Scientist: The target is a DUF4332 domain-containing protein from Bacteroidota, and the binder is a nanobody. The nanobody covers a patch where helix surface meets loops rich in proline, tryptophan and acidic residues. Both chains are numbered sequentially, without antibody numbering.
Target sequence: MTGKTTIQEVLLFPQMKPENVQKKDSAERYTEIGVPTEWVEPLQKLGYDMVDKLKGLNPNKLHQDLCGYNKKNKLGLANPTKEMVEQWCLDPWD
Starting nanobody, the first parent sequence: DVQLQASGGGSVQAGGSLRLSCVASQNISKFLNTGWYRQVPGSQRERVALIGIALTRYAGSVEGRFTISRDNAKNSIYLQMNNLKPEDSAVYYCRARRYNSYWGQGTQVTVSS

In silico complex, binder last:
Amino acid sequence: MTGKTTIQEVLLFPQMKPENVQKKDSAERYTEIGVPTEWVEPLQKLGYDMVDKLKGLNPNKLHQDLCGYNKKNKLGLANPTKEMVEQWCLDPWD
Amino acid sequence: DVQLQASGGGSVQAGGSLRLSCVASQNISKFLNTGWYRQVPGSQRERVALIGIALTRYAGSVEGRFTISRDNAKNSIYLQMNNLKPEDSAVYYCRARRYNSYWGQGTQVTVSS
Repeated sequence: MTGKTTIQEVLLFPQMKPENVQKKDSAERYTEIGVPTEWVEPLQKLGYDMVDKLKGLNPNKLHQDLCGYNKKNKLGLANPTKEMVEQWCLDPWD
Repeated sequence: DVQLQASGGGSVQAGGSLRLSCVASQNISKFLNTGWYRQVPGSQRERVALIGIALTRYAGSVEGRFTISRDNAKNSIYLQMNNLKPEDSAVYYCRARRYNSYWGQGTQVTVSS
């Protein structure tokens, strides 16, 4: 029951300064459309920080960018197939 | 042109099971998403289940009771419907999609109390 929030306690939360947290969708939003968990951060780093930004993209171009990002950053991930990326660019229910 | 033939509907008591089948006239592996939708007369067609590439989704009202599967070798998608309820009664339509959508003619499911 005791609330001990003070000015001092607020100042002791430097790790609680979430920069850019509200600027991107949660990982669940991506996995709901078939994006593997390990590809969520690469997509967001490439500028697709909201799932809706994938809608209507050229899937061949996106596929090339993802494969290039994987190689350039030495991520060691299995590249998605072109068909997987095409799926991410569509609304699955639509 | 792609034709989809839905079958497997029928009448069943609540708690029963049915298995729907949908056979495509062409290679179903050319599509990204395939799925099932249902419609009660006077209402909009609603989502039931879809299966894509490493992607399976269900409407909340059927999750845990329905299972979608896809067999590319048989050009077919299936919907296993368990623990059926009267509110599951509808015409069920299969769909195959990439950029264009193709729909089956529907199969009636009727669940009585």
What touches what?

Colleague: On the target, helix residues E83, M84, E86 and Q87 form one side, T31 to G34 another, and the loop from L90 to D94 a third. In the binder, L32 in CDR1 rests against E83 and E86. In CDR2, L50 lies on P92 and W93, I53 on E83 and M84, and L55 on I33, G34 and Q87. In CDR3, R98 forms a salt bridge with E86, while R95 and R97 reach backbone in the W93 loop. All of this is computed, not measured: models build each complex, and the effect on binding is predicted by judging the modelled interface.

Scientist: The first round pairs L50→H with L55→Y. Those leucines cover P92 and W93, and I33, G34 and Q87. How does it fare?

Colleague: The pair is predicted to bind much more weakly, so the parent sequence stays. Y55 keeps its neighbours, but H50 holds only W93, and R97 loses L90. Histidine is more polar than leucine, which may suit this greasy spot less well.

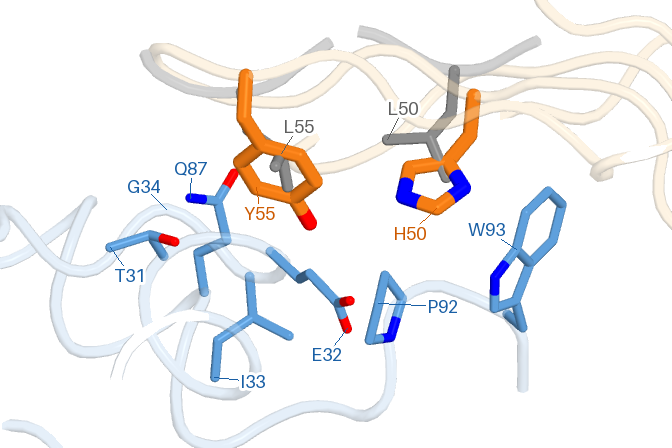
L50→H and L55→Y near target residues I33, G34, Q87, P92 and W93, with the old side chains gray, the new ones orange and the target's residues blue. Dashes in these pictures mark polar contacts in a single prediction; the text counts only contacts that most of the models share.

Scientist: Next, I53→V with A54→N. I53 sits on the target's E83 and M84, and its backbone hydrogen-bonds to Q87. A54 only grazes G34.

Colleague: This one is computed to be strongly unfavorable, and the parent sequence is kept. The model can't place the variant reliably, so there are no new contacts to read. Valine is only slightly smaller than isoleucine, and the cause stays open.

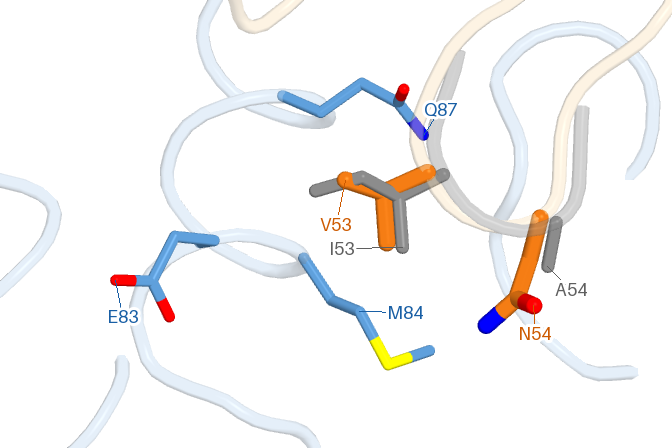
I53→V and A54→N laid onto the earlier design's pose, with target residues E83, M84 and Q87.

Scientist: What about three mutations at once, L32→A, L50→F and L55→I? They replace the leucines on E83 and E86, on P92 and W93, and on I33, G34 and Q87.

Colleague: The triple comes out far behind in the prediction. The parent sequence is unchanged, and again no trustworthy pose emerges. Alanine at 32 is much smaller than leucine and probably covers less of the helix, but the three effects can't be separated.

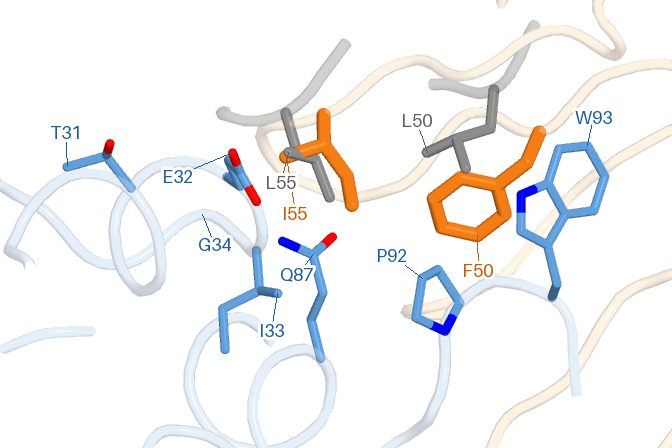
L50→F and L55→I near target residues I33, G34, Q87, P92 and W93.

Scientist: The next round has L32→N, L50→M and G52→F. L32 and L50 have the contacts you just heard, and G52 merely brushes Q87.

Colleague: It ranks worse, though not drastically, and isn't adopted. N32 hydrogen-bonds to Q87, M50 keeps P92 and W93, and F52 settles on I33, Q87 and P92. N33 and R47 gain polar contacts too. But I53 loses E83 and its backbone hydrogen bond to Q87, so the new contacts may come at the expense of older ones.

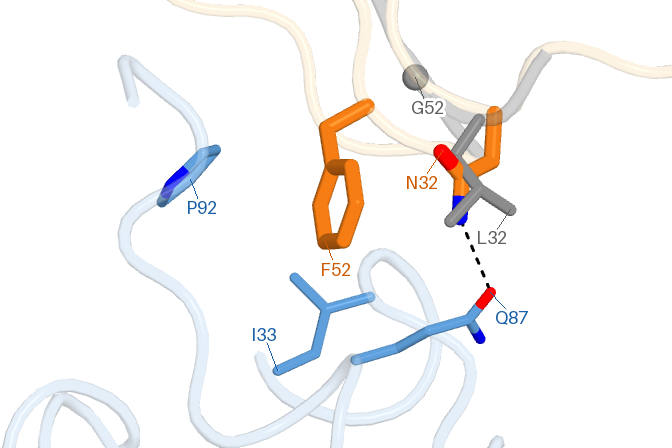
L32→N and G52→F, with the old binder laid onto the new pose, near target residues I33, Q87 and P92.

Scientist: Now L32→I, from a leucine on E83 and E86, together with A54→I, from an alanine close to G34.

Colleague: The pair is predicted to destabilize the complex strongly, and the parent sequence stands. Yet I32 touches E83, E86, Q87 and L90, while I54 rests on G34 and its backbone hydrogen-bonds to Q87. R57 loses packing on E32, and R97 loses L90. Those losses look too small to explain the result.

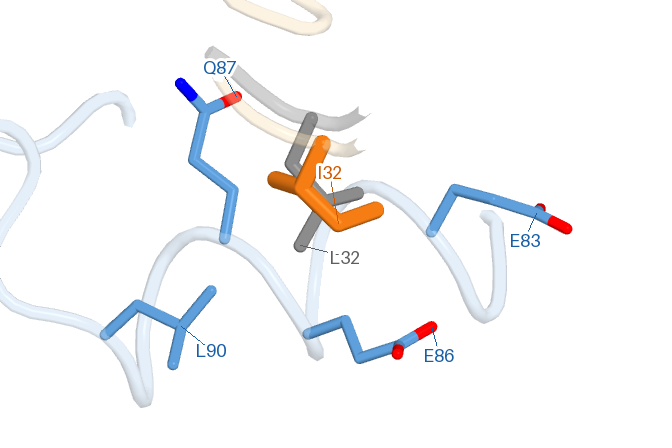
L32→I near target residues E83, E86, Q87 and L90.

Scientist: Then N33→R and R98→I. N33 lies loosely near Q87 and P92, and R98 holds the salt bridge with E86.

Colleague: It ranks much worse and is dropped, with no dependable pose. Isoleucine has no charge to pair with E86, which is a likely part of the problem. How R33 would do by itself isn't shown.

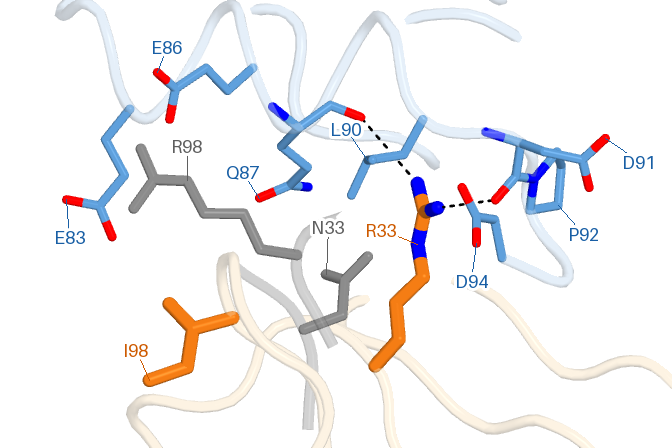
N33→R and R98→I near target residues E86, Q87, L90, D91, P92 and D94.

Scientist: I53→A and R97→I come next. I53 has its helix contacts. R97 packs on L90 and D94, and its side chain hydrogen-bonds to the backbone of D91 and D94.

Colleague: Together they are computed to be highly unfavorable, so the parent sequence remains. The variant has no settled pose. Isoleucine's side chain can't form hydrogen bonds as arginine's does, so that link to the loop is probably lost, although I53→A may matter as much.

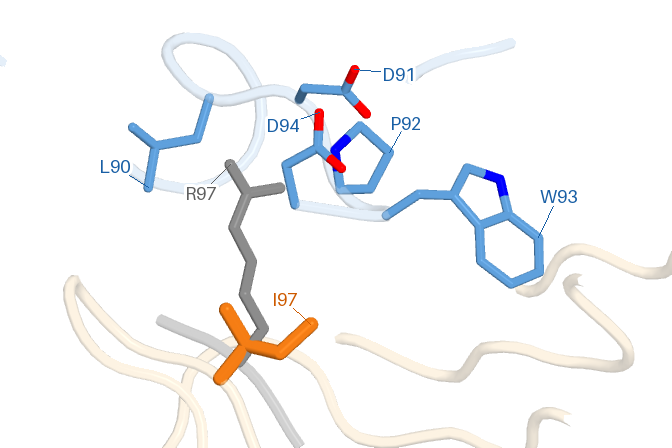
R97→I near target residues L90, D91, P92, W93 and D94.

Scientist: What of R95→L with Y99→G? R95 hydrogen-bonds to the backbone of W93 and D94. Y99 hydrogen-bonds to E86 and packs on E86 and L90.

Colleague: This pair is predicted to stabilize the complex, and both mutations enter the parent sequence. Neither L95 nor G99 has a steady target contact. Instead L32, N33 and I53 all engage Q87 more, while L55, R57 and R97 each give up a contact. That tally doesn't clearly explain the gain, and the two mutations can't be told apart.

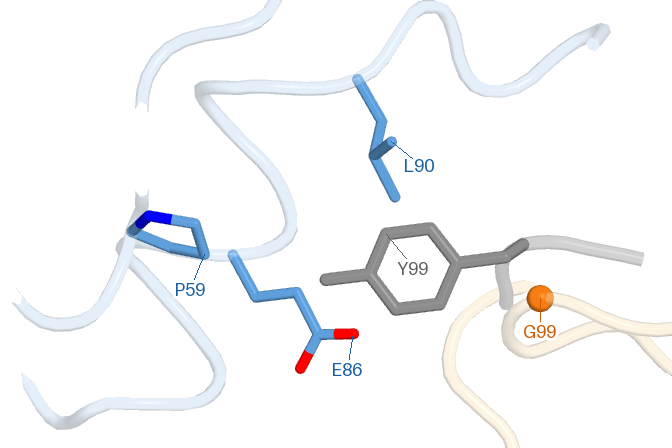
Y99→G near target residues P59, E86 and L90.

Scientist: On that new parent, L55→Q, A59→M and R98→D. L55 now covers I33, Q87 and P92, A59 sits near W93, and R98 bridges to E83 and E86.

Colleague: The triple is predicted to bind far more weakly, and nothing is carried forward. No pose can be trusted. D98 would put a negative charge beside two glutamates, where repulsion is a plausible cost.

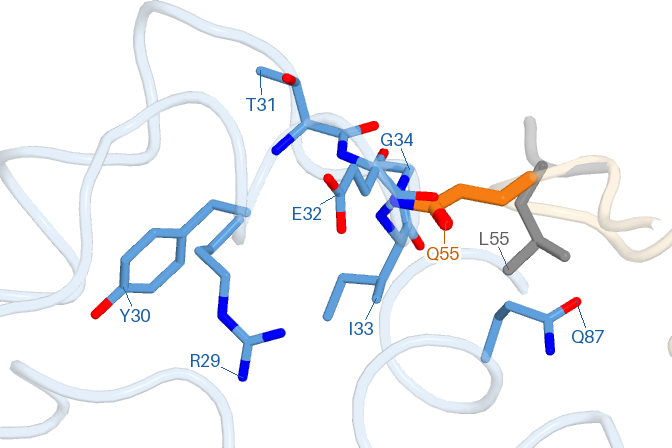
L55→Q laid onto the earlier design's pose, near target residues E32, I33, G34 and Q87.

Scientist: Another triple: L32→E, G52→Y and R57→Y. L32 rests on E86 and Q87, and G52 is near Q87. R57 packs on W93, and its side chain hydrogen-bonds to the backbone of E32.

Colleague: It lands far behind in the prediction, with no clear pose, and the parent sequence is retained. E32 on the binder would face the target's acidic E86, so like charges may be part of it. That leaves the two tyrosines untested on their own.

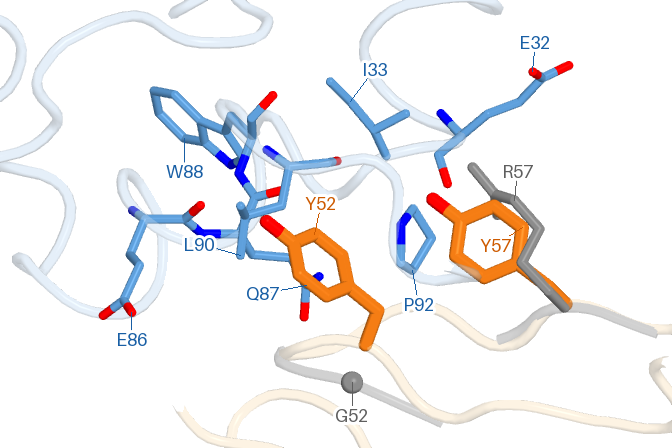
G52→Y and R57→Y laid onto the earlier design's pose, near target residues E32, I33, Q87 and P92.

Scientist: How about L32→F with L50→H? The old leucines touch E86 and Q87, and P92 and W93.

Colleague: The prediction is strongly unfavorable, and the parent sequence holds. Here the binder shifts to a different pose: F32 packs on N58 and P59, while H50 hydrogen-bonds to E86 and touches L90 and W93. Phenylalanine is bulkier than leucine and may not fit the old site, though H50 could also drive the shift.

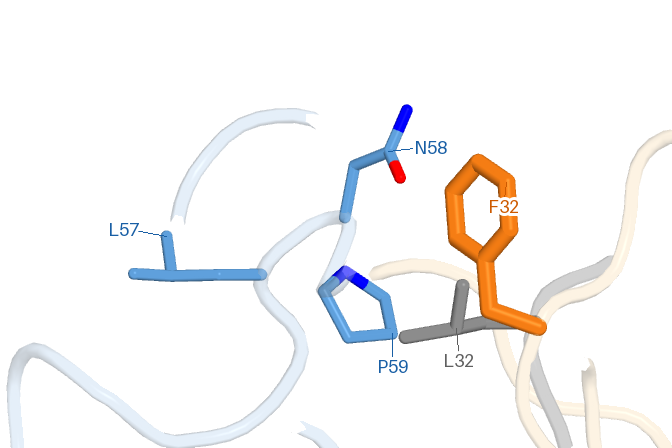
L32→F, with the old binder laid onto the new pose, near target residues L57, N58 and P59.

Scientist: Next, N33→S and L55→H. N33 hydrogen-bonds to Q87 and packs on P92, and L55 is on I33, Q87 and P92.

Colleague: This ranks much worse and goes no further. The modelled pose is too uncertain to give contacts. Histidine is more polar than the leucine it replaces beside I33 and P92, a likely handicap.

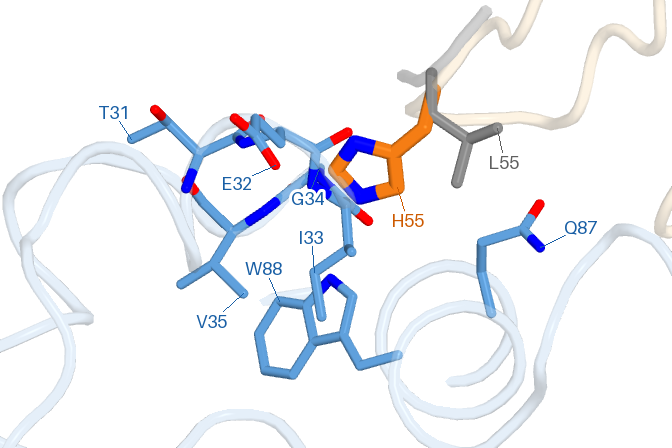
L55→H laid onto the earlier design's pose, near target residues I33, G34, V35 and Q87.

Scientist: And L50→I with I53→T? L50 covers P92 and W93. I53 packs on E83, M84 and Q87, with its backbone hydrogen-bonded to Q87.

Colleague: A large loss is predicted, and the parent sequence doesn't change. No reliable contacts come out of the model. Threonine is smaller and more polar than isoleucine, so it probably packs less well on the helix.

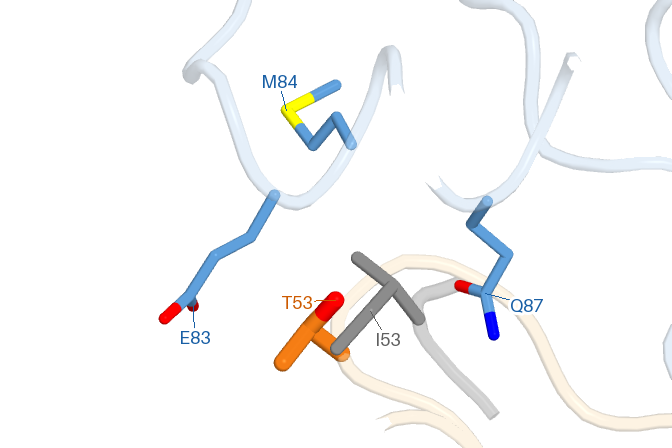
I53→T near target residues E83, M84 and Q87.

Scientist: The following round has G52→K, L55→F and Y58→R. G52 and Y58 have only light contact, with Q87 and W93, and L55 packs as before.

Colleague: It is predicted to destabilize the complex severely, so the parent sequence stays put. The pose is unresolved. All three change size or charge, and lysine in place of glycine adds bulk that may crowd the surface.

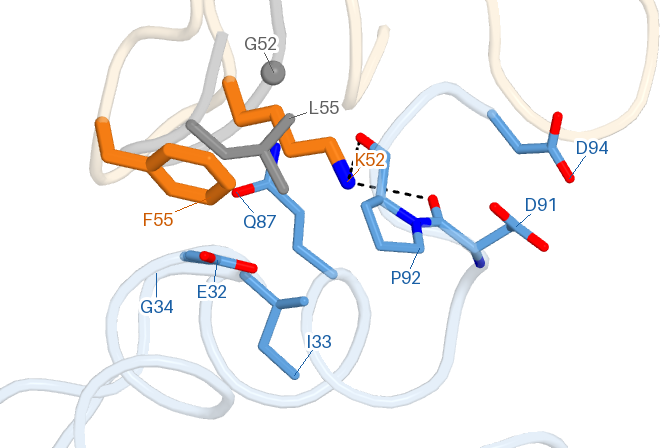
G52→K and L55→F near target residues I33, G34, Q87, D91 and P92.

Scientist: Now L50→Y, replacing the leucine on P92 and W93, and A54→V, beside G34.

Colleague: The pair comes out well behind in the prediction and is set aside, without a usable pose. Tyrosine is larger than leucine and carries a polar hydroxyl, so it may fit poorly here.

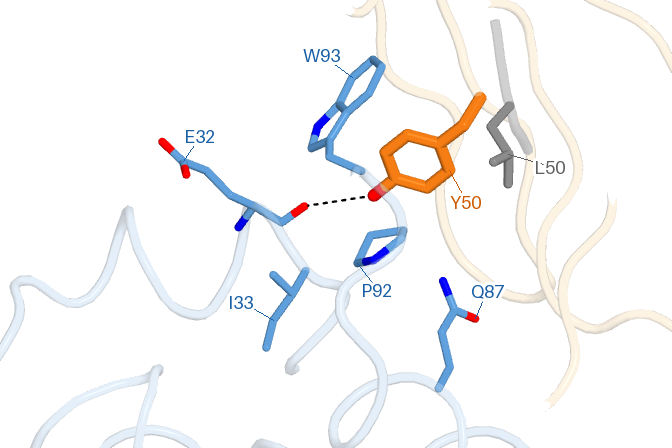
L50→Y near target residues E32, I33, Q87, P92 and W93.

Scientist: L50→V, L55→A and R98→N go in together. That touches both CDR2 leucines and the salt bridge to E83 and E86.

Colleague: The computed effect is heavily unfavorable, and the parent sequence is kept. There is no firm pose to inspect. Both hydrophobic side chains shrink and N98 has no charge for the glutamates; any of these could weaken the interface.

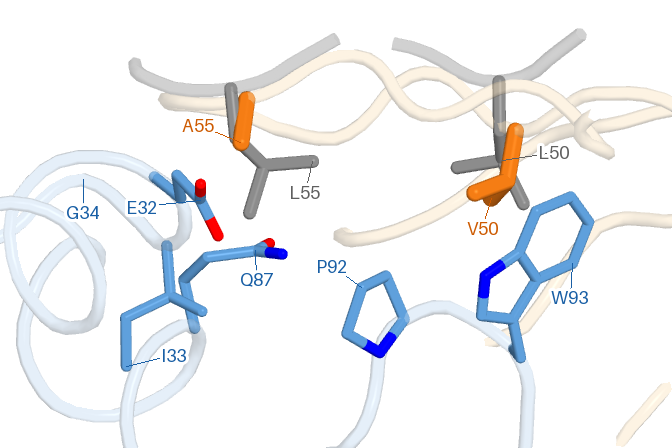
L50→V and L55→A near target residues I33, G34, Q87, P92 and W93.

Scientist: Then N33→K and A54→N. N33 hydrogen-bonds to Q87 and lies on P92, and A54 barely reaches G34.

Colleague: These two are predicted to bind more tightly, and both are carried forward. K33 packs on Q87 and D94, and its side chain hydrogen-bonds to the backbone of D91, P92 and D94. N54 now packs on G34. Y37 loses W93, and L32 loses Q87. A positive charge near acidic D91 and D94 is a reasonable explanation, but N54 may contribute.

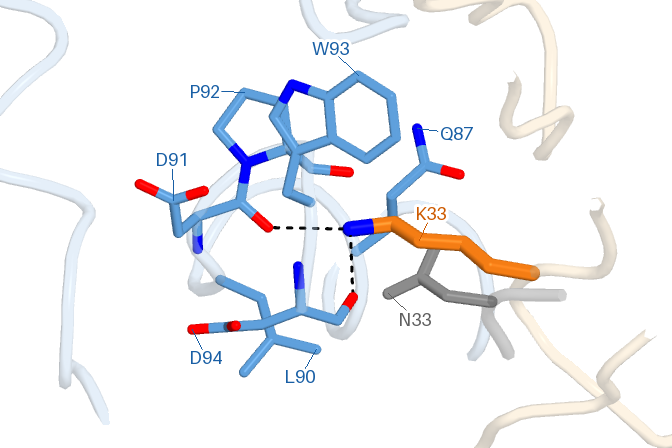
N33→K near target residues Q87, D91, P92 and D94.

Scientist: From there, K33→I, R57→Y and L95→R. K33 has the contacts you just listed. R57 packs on P92 and W93 and hydrogen-bonds to the backbone of E32, and L95 has no steady contact.

Colleague: The triple ranks better, so all three join the parent sequence. I33 packs on Q87, L90 and P92, Y57 stays on W93, and the side chain of R95 hydrogen-bonds to the backbone of D94. L32 regains Q87 and adds L90. R97 loses some contacts. A greasy I33 beside L90 and P92 probably helps, but no single mutation can claim the gain.

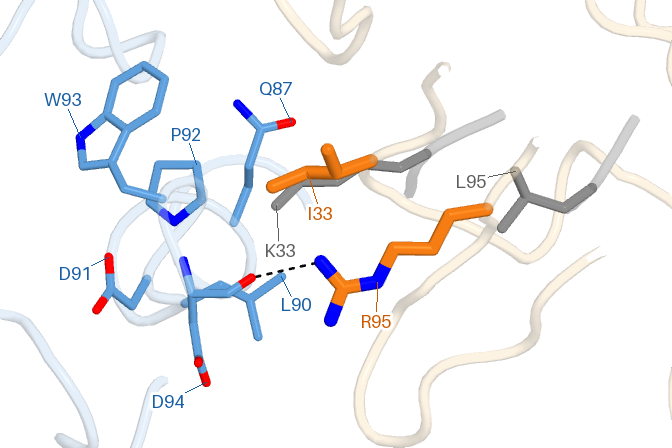
K33→I and L95→R near target residues Q87, L90, D91, P92 and D94.

Scientist: On top of that, L50→Y and L55→G. L50 lies on P92 and W93, and L55 now packs on I33.

Colleague: This is predicted to weaken binding greatly, and the parent sequence is unchanged. Y50 keeps P92 and W93 and hydrogen-bonds to the backbone of E32, but G55 has no steady contact. Glycine has no side chain to cover I33, a likely cost.

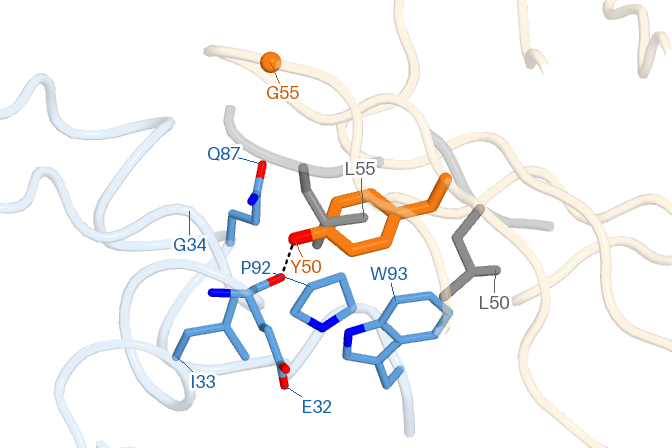
L50→Y and L55→G near target residues E32, I33, G34, P92 and W93.

Scientist: So which sequence is best overall, and how does it differ from the start?

Colleague: The best is the one with I33, Y57 and R95. It is predicted to bind far more tightly than the start, and its modelled interface is confident. It carries N33→I, A54→N, R57→Y and Y99→G, with R95 back to its original residue.
Final sequence: DVQLQASGGGSVQAGGSLRLSCVASQNISKFLITGWYRQVPGSQRERVALIGINLTYYAGSVEGRFTISRDNAKNSIYLQMNNLKPEDSAVYYCRARRGNSYWGQGTQVTVSS

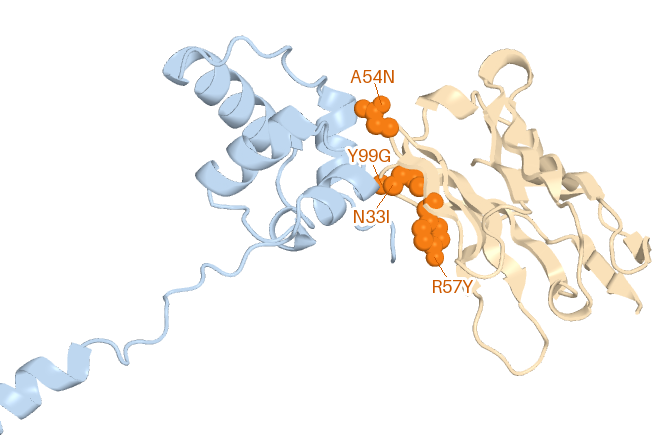
The whole final complex, with the target pale blue, the binder pale orange and the side chains that differ from the start shown as orange spheres.

Scientist: What does this target want from a binder?

Colleague: The predictions favor a greasy core with charged and polar contacts around it. Leucine is favored at 32, 50 and 55, covering the helix, the P92 and W93 loop, and I33. Every replacement tried there loses, whether smaller, larger, more polar or merely reshaped, as with isoleucine. Isoleucine is favored at 53 against E83 and M84; valine, alanine and threonine all lose. Those changes always came with others, so how much each position matters by itself is uncertain.

Around that core, R98 suits the acidic E86, and isoleucine, aspartate and asparagine all fall behind there, again in company. R97 and R95 can reach the loop's backbone, though the case for R95 is mixed: a round that removed it and a round that restored it both gained.

Position 33 is more adaptable. Lysine and then isoleucine each appear in a gain, while arginine and serine appear in losses. N54 and Y57 also depend on context, since each features in both a losing and a winning round. What to avoid is polar or undersized residues in the leucine positions, negative charge facing E83 and E86, and bulk at G52, where phenylalanine, tyrosine and lysine all sit in losing combinations.